Researcher: A glutamine on an exposed strand sits at the centre of this site, with two phenylalanines and several acidic residues nearby. The target is a DUF4268 domain-containing protein from Bacillota, and the binder is a nanobody, numbered sequentially rather than by an antibody scheme.

Target sequence: MFFRKKADEEMLKFFWAWFEQNEEWIIATSKTDRMAVVNAVDEKLSPAFACYHVEIEFQLGYNDGHGEFFFFDLNKRALRKDAEKLASLMPAKLQQNWTFIIEH

Starting nanobody: QVKLEESGGGLVQAGRSLRLSCAASEHILDFFNMGWFRQAPGKERESVAVISSGDDSTSYADSVKGRFTISRDNAKKTLYLQMNSLKPEDTAVYYCAALNERRNRAFSWGQGTQVTVSS

A model of the two together, with the target as the first chain:
Amino acid sequence: MFFRKKADEEMLKFFWAWFEQNEEWIIATSKTDRMAVVNAVDEKLSPAFACYHVEIEFQLGYNDGHGEFFFFDLNKRALRKDAEKLASLMPAKLQQNWTFIIEH
Amino acid sequence: QVKLEESGGGLVQAGRSLRLSCAASEHILDFFNMGWFRQAPGKERESVAVISSGDDSTSYADSVKGRFTISRDNAKKTLYLQMNSLKPEDTAVYYCAALNERRNRAFSWGQGTQVTVSS
Repeated sequence: MFFRKKADEEMLKFFWAWFEQNEEWIIATSKTDRMAVVNAVDEKLSPAFACYHVEIEFQLGYNDGHGEFFFFDLNKRALRKDAEKLASLMPAKLQQNWTFIIEH
Repeated sequence: QVKLEESGGGLVQAGRSLRLSCAASEHILDFFNMGWFRQAPGKERESVAVISSGDDSTSYADSVKGRFTISRDNAKKTLYLQMNSLKPEDTAVYYCAALNERRNRAFSWGQGTQVTVSS
């Protein structure tokens, strides 16, 4: 019996809680030190995907009062399902300022 | 989704120049590394030039170094490829692409513009 790869849902929730708590820092730092933001997001998000054997790929930015968060499913069905789960867990307050986008 | 549209292709004599343009939706040039790729008939698509979203650093395929220049104008939301000293071997469909930062993997493409260089 093979276990299907599945992201750790509690860690996904923890990621969004962290993101919401640190939103001001993320927005401000994205303009001056984008890699610091990328490293912080990676630190909080990647553990939820530890069951996968590839690094997750994402990119985010904030322009004109609105943020975009791109998550790349790498054309893997299981990873896309977990990306959709991650999107579904995004707090409503964050959705006012951020659009979550799943790309290939 | 990211939207990209190329223009500026055409028929040109060897030794002459062309400038390709790529119109990008919204803030794509601010977010993503951007690249020009090309595909000649019967060949795989290959990278020609890449420009970084952060510091505008560039890289080029060896076959085009010194002849081609990638640039961008974020105010006009346009990516450019200046192609000088064109050769028949530069004949291809040229594509603009958005690249993810972490691996420079192209995830979005324009429709392509044909460049034909006659001898």

How do the two meet?

Modeller: All structures and effects here come from computation, not from experiment. That glutamine, target Q59, makes backbone hydrogen bonds with binder F31 in CDR1 and E101 in CDR3. CDR1 covers target F70, while CDR3 covers target F72 and brings arginines to target D42, E55 and E57.

Researcher: The starting design is the current lead. Binder F31 also lies against target G61, N63, E68 and F70, and binder F32 against target Q59 and F70. Does F31P/F32Q make it stickier?

Modeller: No, it is predicted to be less sticky. No reliable pose emerges, so the new contacts are unknown. Losing both rings probably removes much of CDR1's packing, and proline also constrains the backbone.

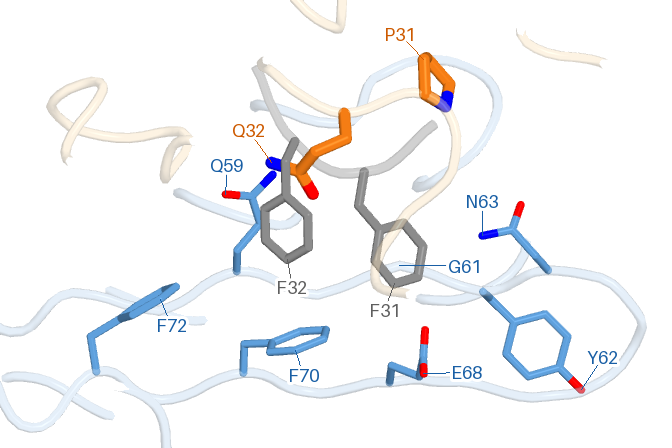
F31P/F32Q laid onto the earlier pose, with old side chains gray, new ones orange and target residues, including Q59 and F70, blue. Throughout, dashed lines are the polar contacts of just the one model drawn; the text counts only contacts that most of the models share.

Researcher: In CDR3, F107 rests on target F72 and E103. Does the F107G candidate hold on as well as before?

Modeller: No, it is expected to hold on less well, and its placement is uncertain. Glycine leaves no side chain to cover target F72 and may loosen the loop.

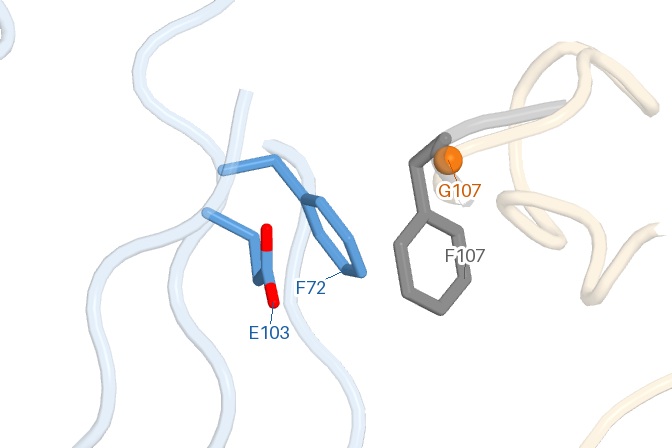
F107G laid onto the earlier pose, beside target F72 and E103.

Researcher: G54 in CDR2 grazes target R34, and L99 in CDR3 grazes target Q59. How would G54Y/L99P fare?

Modeller: Likely worse than the current lead, with no dependable pose. Proline could distort the base of CDR3, or tyrosine could crowd the target helix; the pair cannot separate those effects.

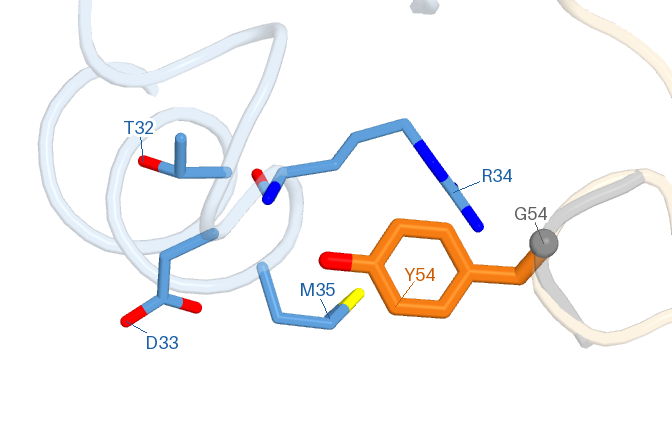
G54Y laid onto the earlier pose, near target T32, D33, R34 and M35.

Researcher: Binder F32 contacts target Q59 and F70. Binder E101, besides its backbone bond, packs against target R34 and forms a salt bridge with it. Is F32A/E101S likely to reinforce the interaction?

Modeller: No, it is likely undermined, and the model cannot place this candidate confidently. Both side chains shrink, presumably giving up packing and a charge pair together.

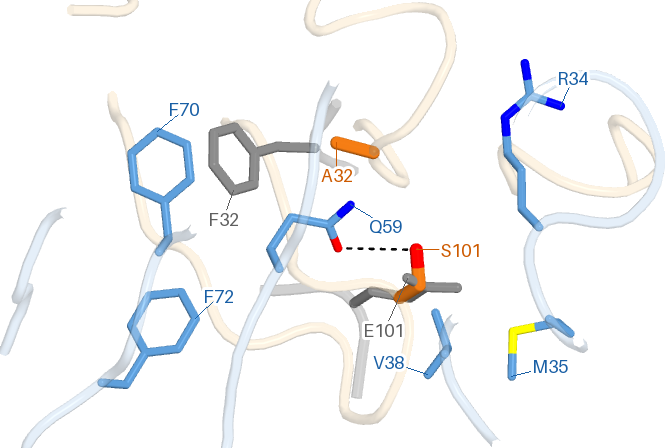
F32A/E101S with target residues including R34, Q59 and F70.

Researcher: D30 in CDR1 brushes target N63, while N100 in CDR3 hydrogen-bonds to target E57 and leans on F72. Does D30Y/N100D make the binder stickier?

Modeller: No, the prediction is less sticky, without a trustworthy pose. Aspartate would put a negative charge beside target E57, a plausible penalty, though the tyrosine may contribute.

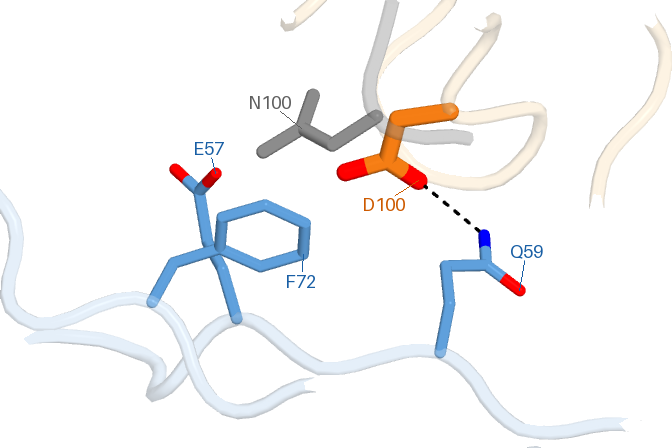
N100D with target E57, Q59 and F72.

Researcher: H27 in CDR1 only skims target N63 and D64. With the same edit at binder N100, does H27S/N100D hold on as well as the current lead?

Modeller: No, it is modelled as holding on less well, again with no clear placement. Suspicion falls on the shared aspartate, although it is not isolated.

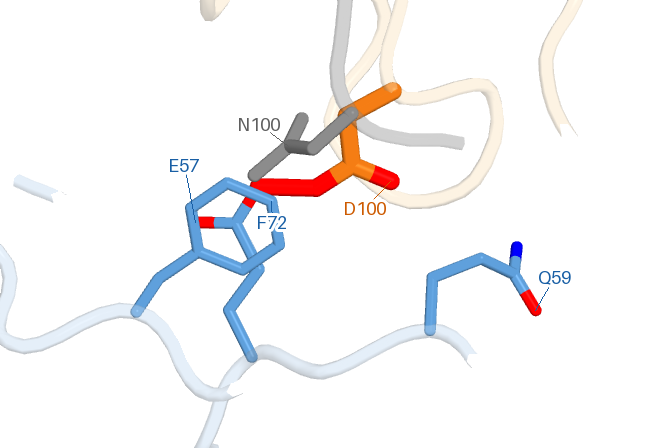
N100D beside target E57, Q59 and F72.

Researcher: How would D30N/N100D fare, with a gentler change to the binder residue that brushes target N63?

Modeller: Likely worse than the current lead, and the pose is unresolved. N100D loses with three different partners, suggesting that the spot between target E57 and F72 disfavors an acid.

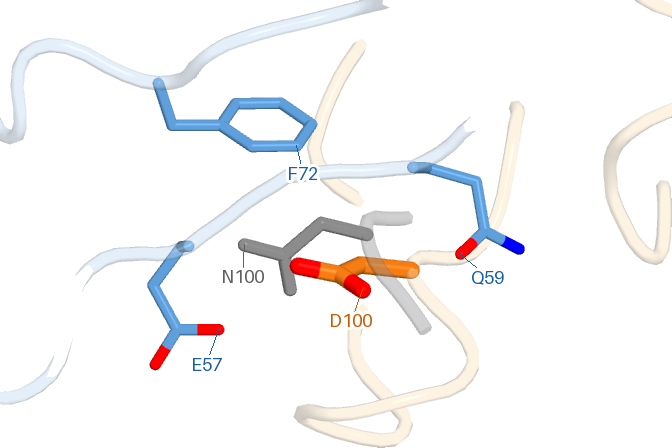
N100D shown against target E57, Q59 and F72.

Researcher: Binder G54 makes only glancing contact with target R34. Is G54N likely to reinforce the interaction?

Modeller: No, it is likely left as is, so the current lead stays. Asparagine also just grazes R34, which suggests a peripheral position with some room.

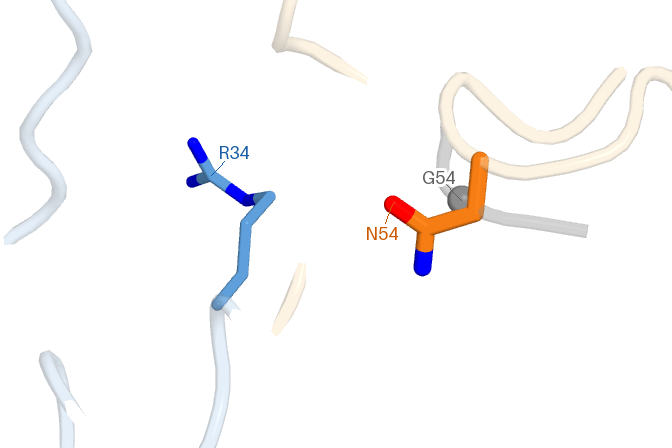
G54N beside target R34.

Researcher: G54S/N100L changes that glycine along with the binder asparagine that contacts target E57 and F72. Does it make the binder stickier?

Modeller: Yes, it is predicted to be stickier and becomes the current lead. Binder L100 packs against target E57 and F72, while binder S54 skims target K31 and T32. Binder D30 and F31 gain backbone hydrogen bonds to target R34, and D30 bonds to target N63. Some contacts go, including binder E101's salt bridge and F31's packing on target F70. Leucine plausibly suits the aromatic F72 better than a polar amide does, but neither edit is isolated.

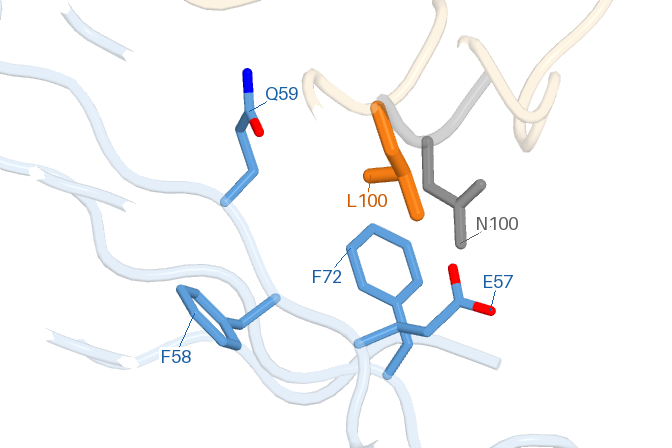
N100L with target E57, F58, Q59 and F72.

Researcher: Binder F32 sits against target Q59 and F70, and binder S54 hardly reaches the target. Does the F32L/S54A candidate hold on as well as before?

Modeller: No, its predicted hold is weaker. Leucine keeps target Q59 but misses F70, and alanine makes no steady contact. Binder E101 trades its backbone bond to Q59 for another hydrogen bond there. Leucine may lack the reach of the ring, though losing the serine could matter too.

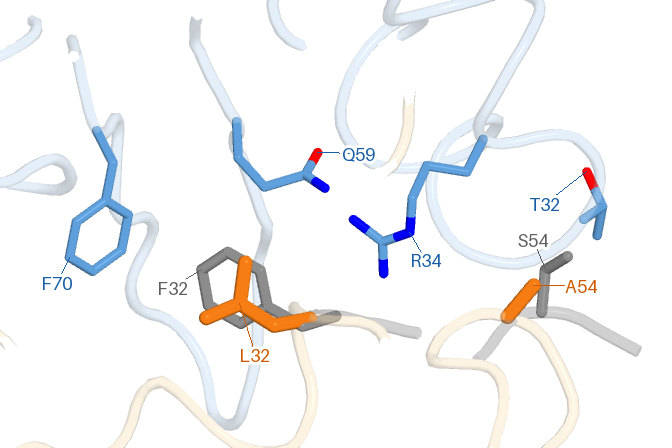
F32L/S54A with target T32, R34, Q59 and F70.

Researcher: D56 in CDR2 has no stable target contact, while R103 in CDR3 forms salt bridges with target E55 and E57. How would D56G/R103H fare?

Modeller: Likely better, and both edits join the current lead. Glycine makes no steady contact either, and histidine only brushes target E55. Binder F31 regains target F70 but loses its bond to R34. These contacts do not readily explain the gain. Removing a binder acid might help near an acidic site, and those salt bridges appear dispensable.

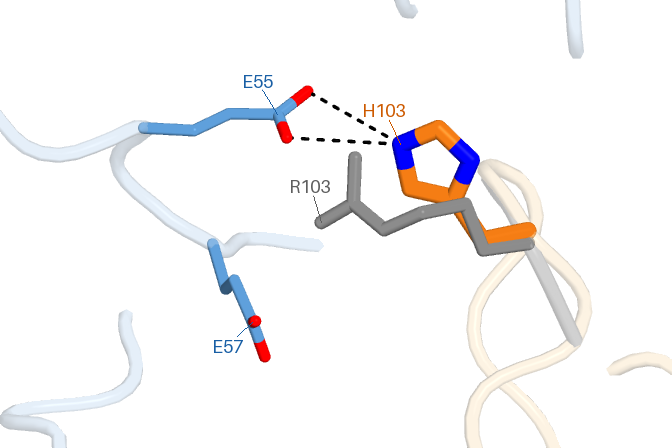
R103H beside target E55 and E57.

Researcher: Binder F31 now spans target G61, Y62, N63, E68 and F70 and keeps its backbone bond to Q59. Binder F32 covers target Q59 and F70. Is F31I/F32N likely to reinforce the interaction?

Modeller: No, it is likely undermined severely. Isoleucine packs only against target G61, with a backbone bond to R34 instead of Q59. Asparagine hydrogen-bonds to target Q59 but leaves F70, and binder E101 loses its backbone bond. Broad, flat rings seem to fit this strand surface better than these smaller replacements.

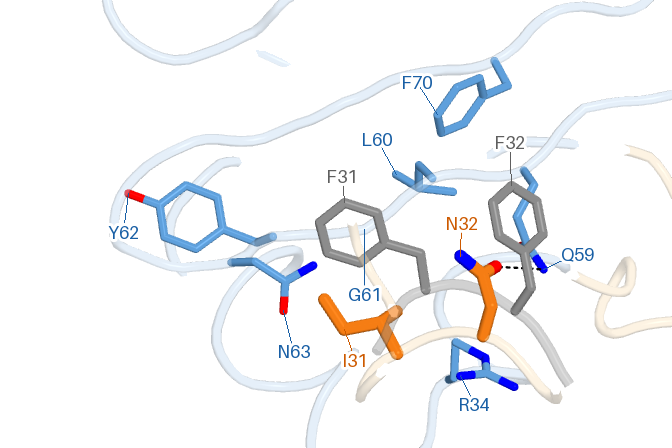
F31I/F32N with target residues including R34, Q59, G61 and F70.

Researcher: Binder F107 now rests on target F72 alone. Does F107V make the binder stickier?

Modeller: Yes, stickier by prediction, and it is carried into the current lead. Valine still contacts target F72, which binder F32 now reaches too. Binder framework residue V2 gains a backbone hydrogen bond to target E103, while binder R102 loses one to target I56. A compact hydrophobic group may let its neighbours settle closer while preserving packing that glycine cannot supply.

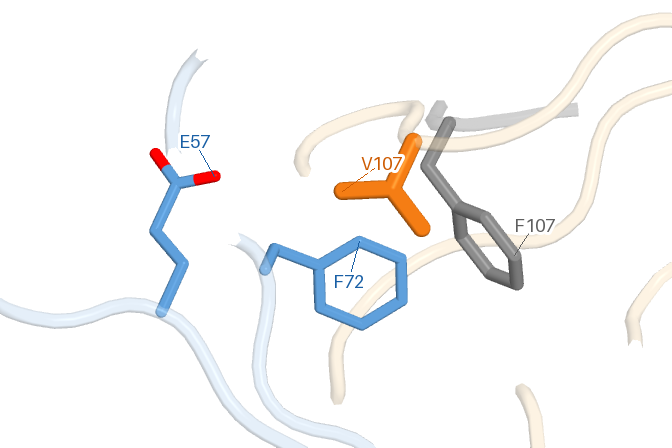
F107V with target E57 and F72.

Researcher: Binder F32 thus touches target Q59, F70 and F72, sharing F72 with binder V107. Does the F32P/V107I candidate hold on as well?

Modeller: No, it is computed to hold on far less well, and no convincing pose is found. Proline removes a central ring and may bend CDR1, though isoleucine's share is unknown.

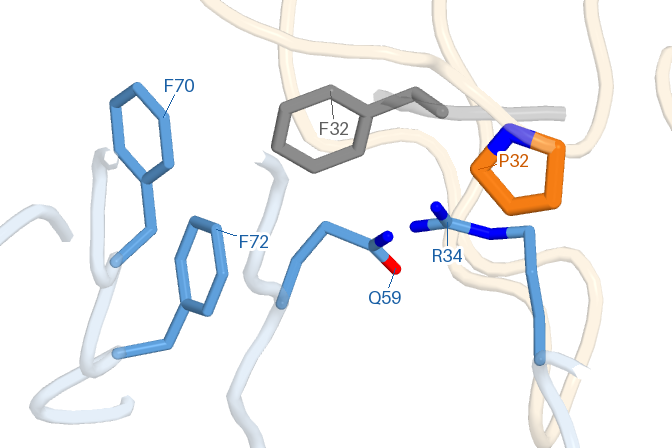
F32P with target R34, Q59, F70 and F72.

Researcher: Binder L100 lies against target E57 and F72. Binder E101 lies along target R34, M35 and V38 and makes its backbone bond to Q59. How would L100F/E101L fare?

Modeller: Likely far worse than the current lead. Phenylalanine keeps the same partners, while the new leucine keeps target R34 and M35 but loses V38 and the Q59 bond. Binder R102 shifts a salt bridge from target E55 to E57. The pair may push CDR3 out of position, so extra hydrophobicity is no guarantee.

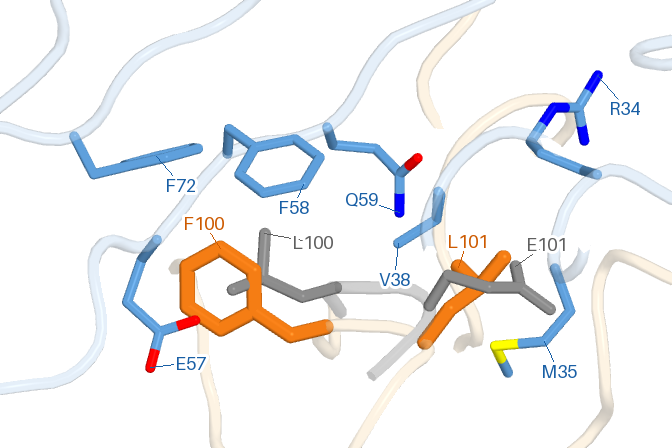
L100F/E101L with target residues including R34, V38, E57, Q59 and F72.

Researcher: N33 in CDR1 has only slight contact with target Q59. Is N33K likely to reinforce the interaction?

Modeller: No, it is likely undermined. Lysine's contact is equally slight, while binder E101 gains a hydrogen bond to target Q59 and binder R102 reaches target M35. The contacts do not explain the loss.

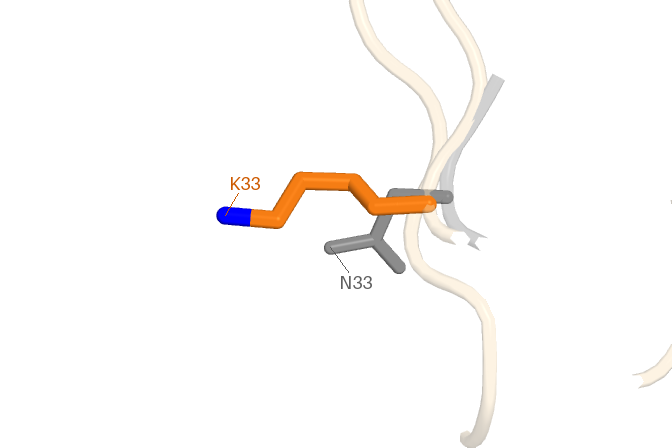
N33K, with no target residue near enough to be drawn.

Researcher: Binder L99 grazes target Q59, and R105 in CDR3 lies against target E57 in a salt bridge. Does L99T/R105K make the binder stickier?

Modeller: No, it is expected to be less sticky, although both replacements keep those contacts. Leucine might support the loop, or arginine might pair better with glutamate, but the contacts leave the cause open.

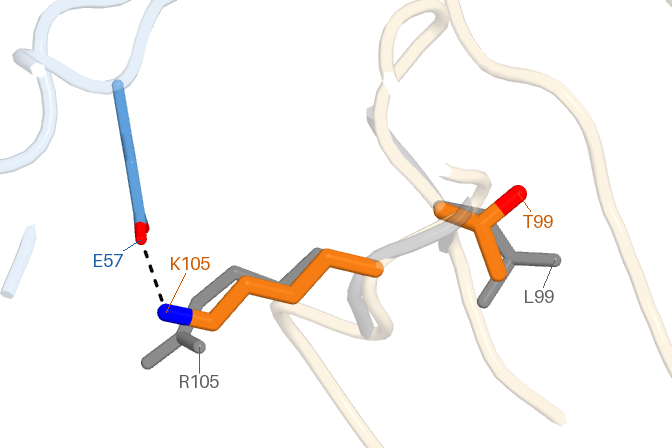
L99T/R105K with target E57.

Researcher: Binder F31 currently covers target G61, Y62, N63 and E68, with its backbone bond to Q59. Does the F31W candidate hold on as well as before?

Modeller: No, it is predicted to hold on less well. Tryptophan keeps those contacts, adds target F70 and hydrogen-bonds to N63. However, binder L100 loses target F72, and binder E101 loses its packing on target R34 and its backbone bond to Q59. The larger ring seems to gain locally at CDR3's expense.

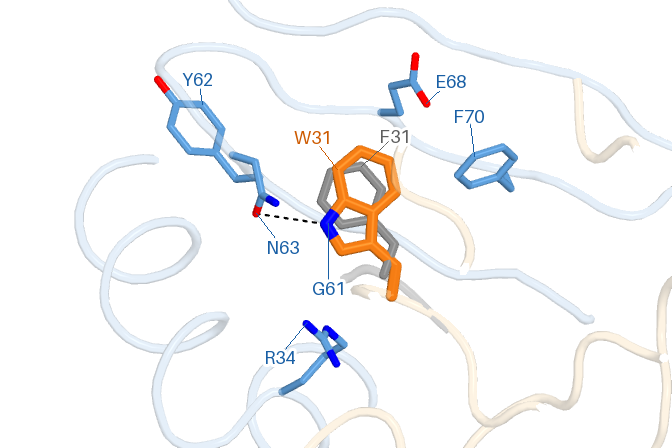
F31W with target R34, G61, Y62, N63, E68 and F70.

Researcher: Which design is best overall?

Modeller: The one carrying G54S/D56G/N100L/R103H/F107V. It is predicted to bind far better than the start, with a confidently modelled interface.

Its sequence: QVKLEESGGGLVQAGRSLRLSCAASEHILDFFNMGWFRQAPGKERESVAVISSSDGSTSYADSVKGRFTISRDNAKKTLYLQMNSLKPEDTAVYYCAALLERHNRAVSWGQGTQVTVSS

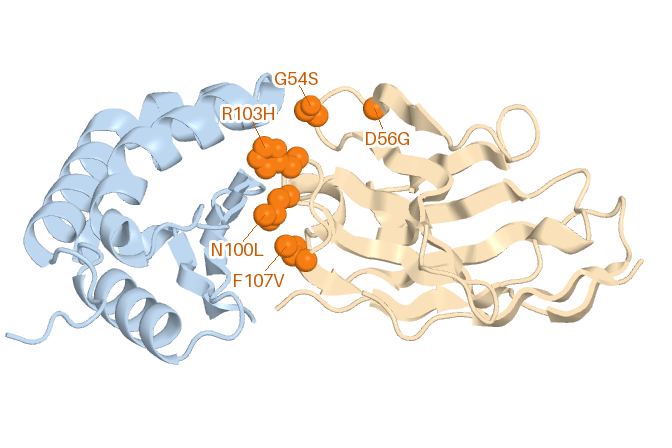
The whole final complex, with the target pale blue, the binder pale orange and side chains that differ from the start as orange spheres.

Researcher: What does this target want from a binder?

Modeller: The predictions favor phenylalanines at binder positions 31 and 32, covering the target strands around Q59, G61, F70 and F72. They favor medium or small hydrophobic side chains around target F72, namely binder L100 and V107. Binder F31 and E101 make backbone bonds to target Q59, and several losing candidates give up the one from E101.

Around that core, the favored design is polar. Binder R102 pairs with target D42 and E55, binder R105 pairs with target E57, and binder H103 hydrogen-bonds to target E55. Binder D30 and S53 hydrogen-bond to target R34.

Single edits argue against tryptophan at binder position 31, lysine at 33 and glycine at 107. Paired edits argue, less directly, against an acid at 100, prolines in these loops, removing the CDR1 rings, and putting phenylalanine at 100 with leucine at 101. Overall, the predictions favor side chains that let CDR1 and CDR3 sit on the target together, even over ones that add contacts of their own.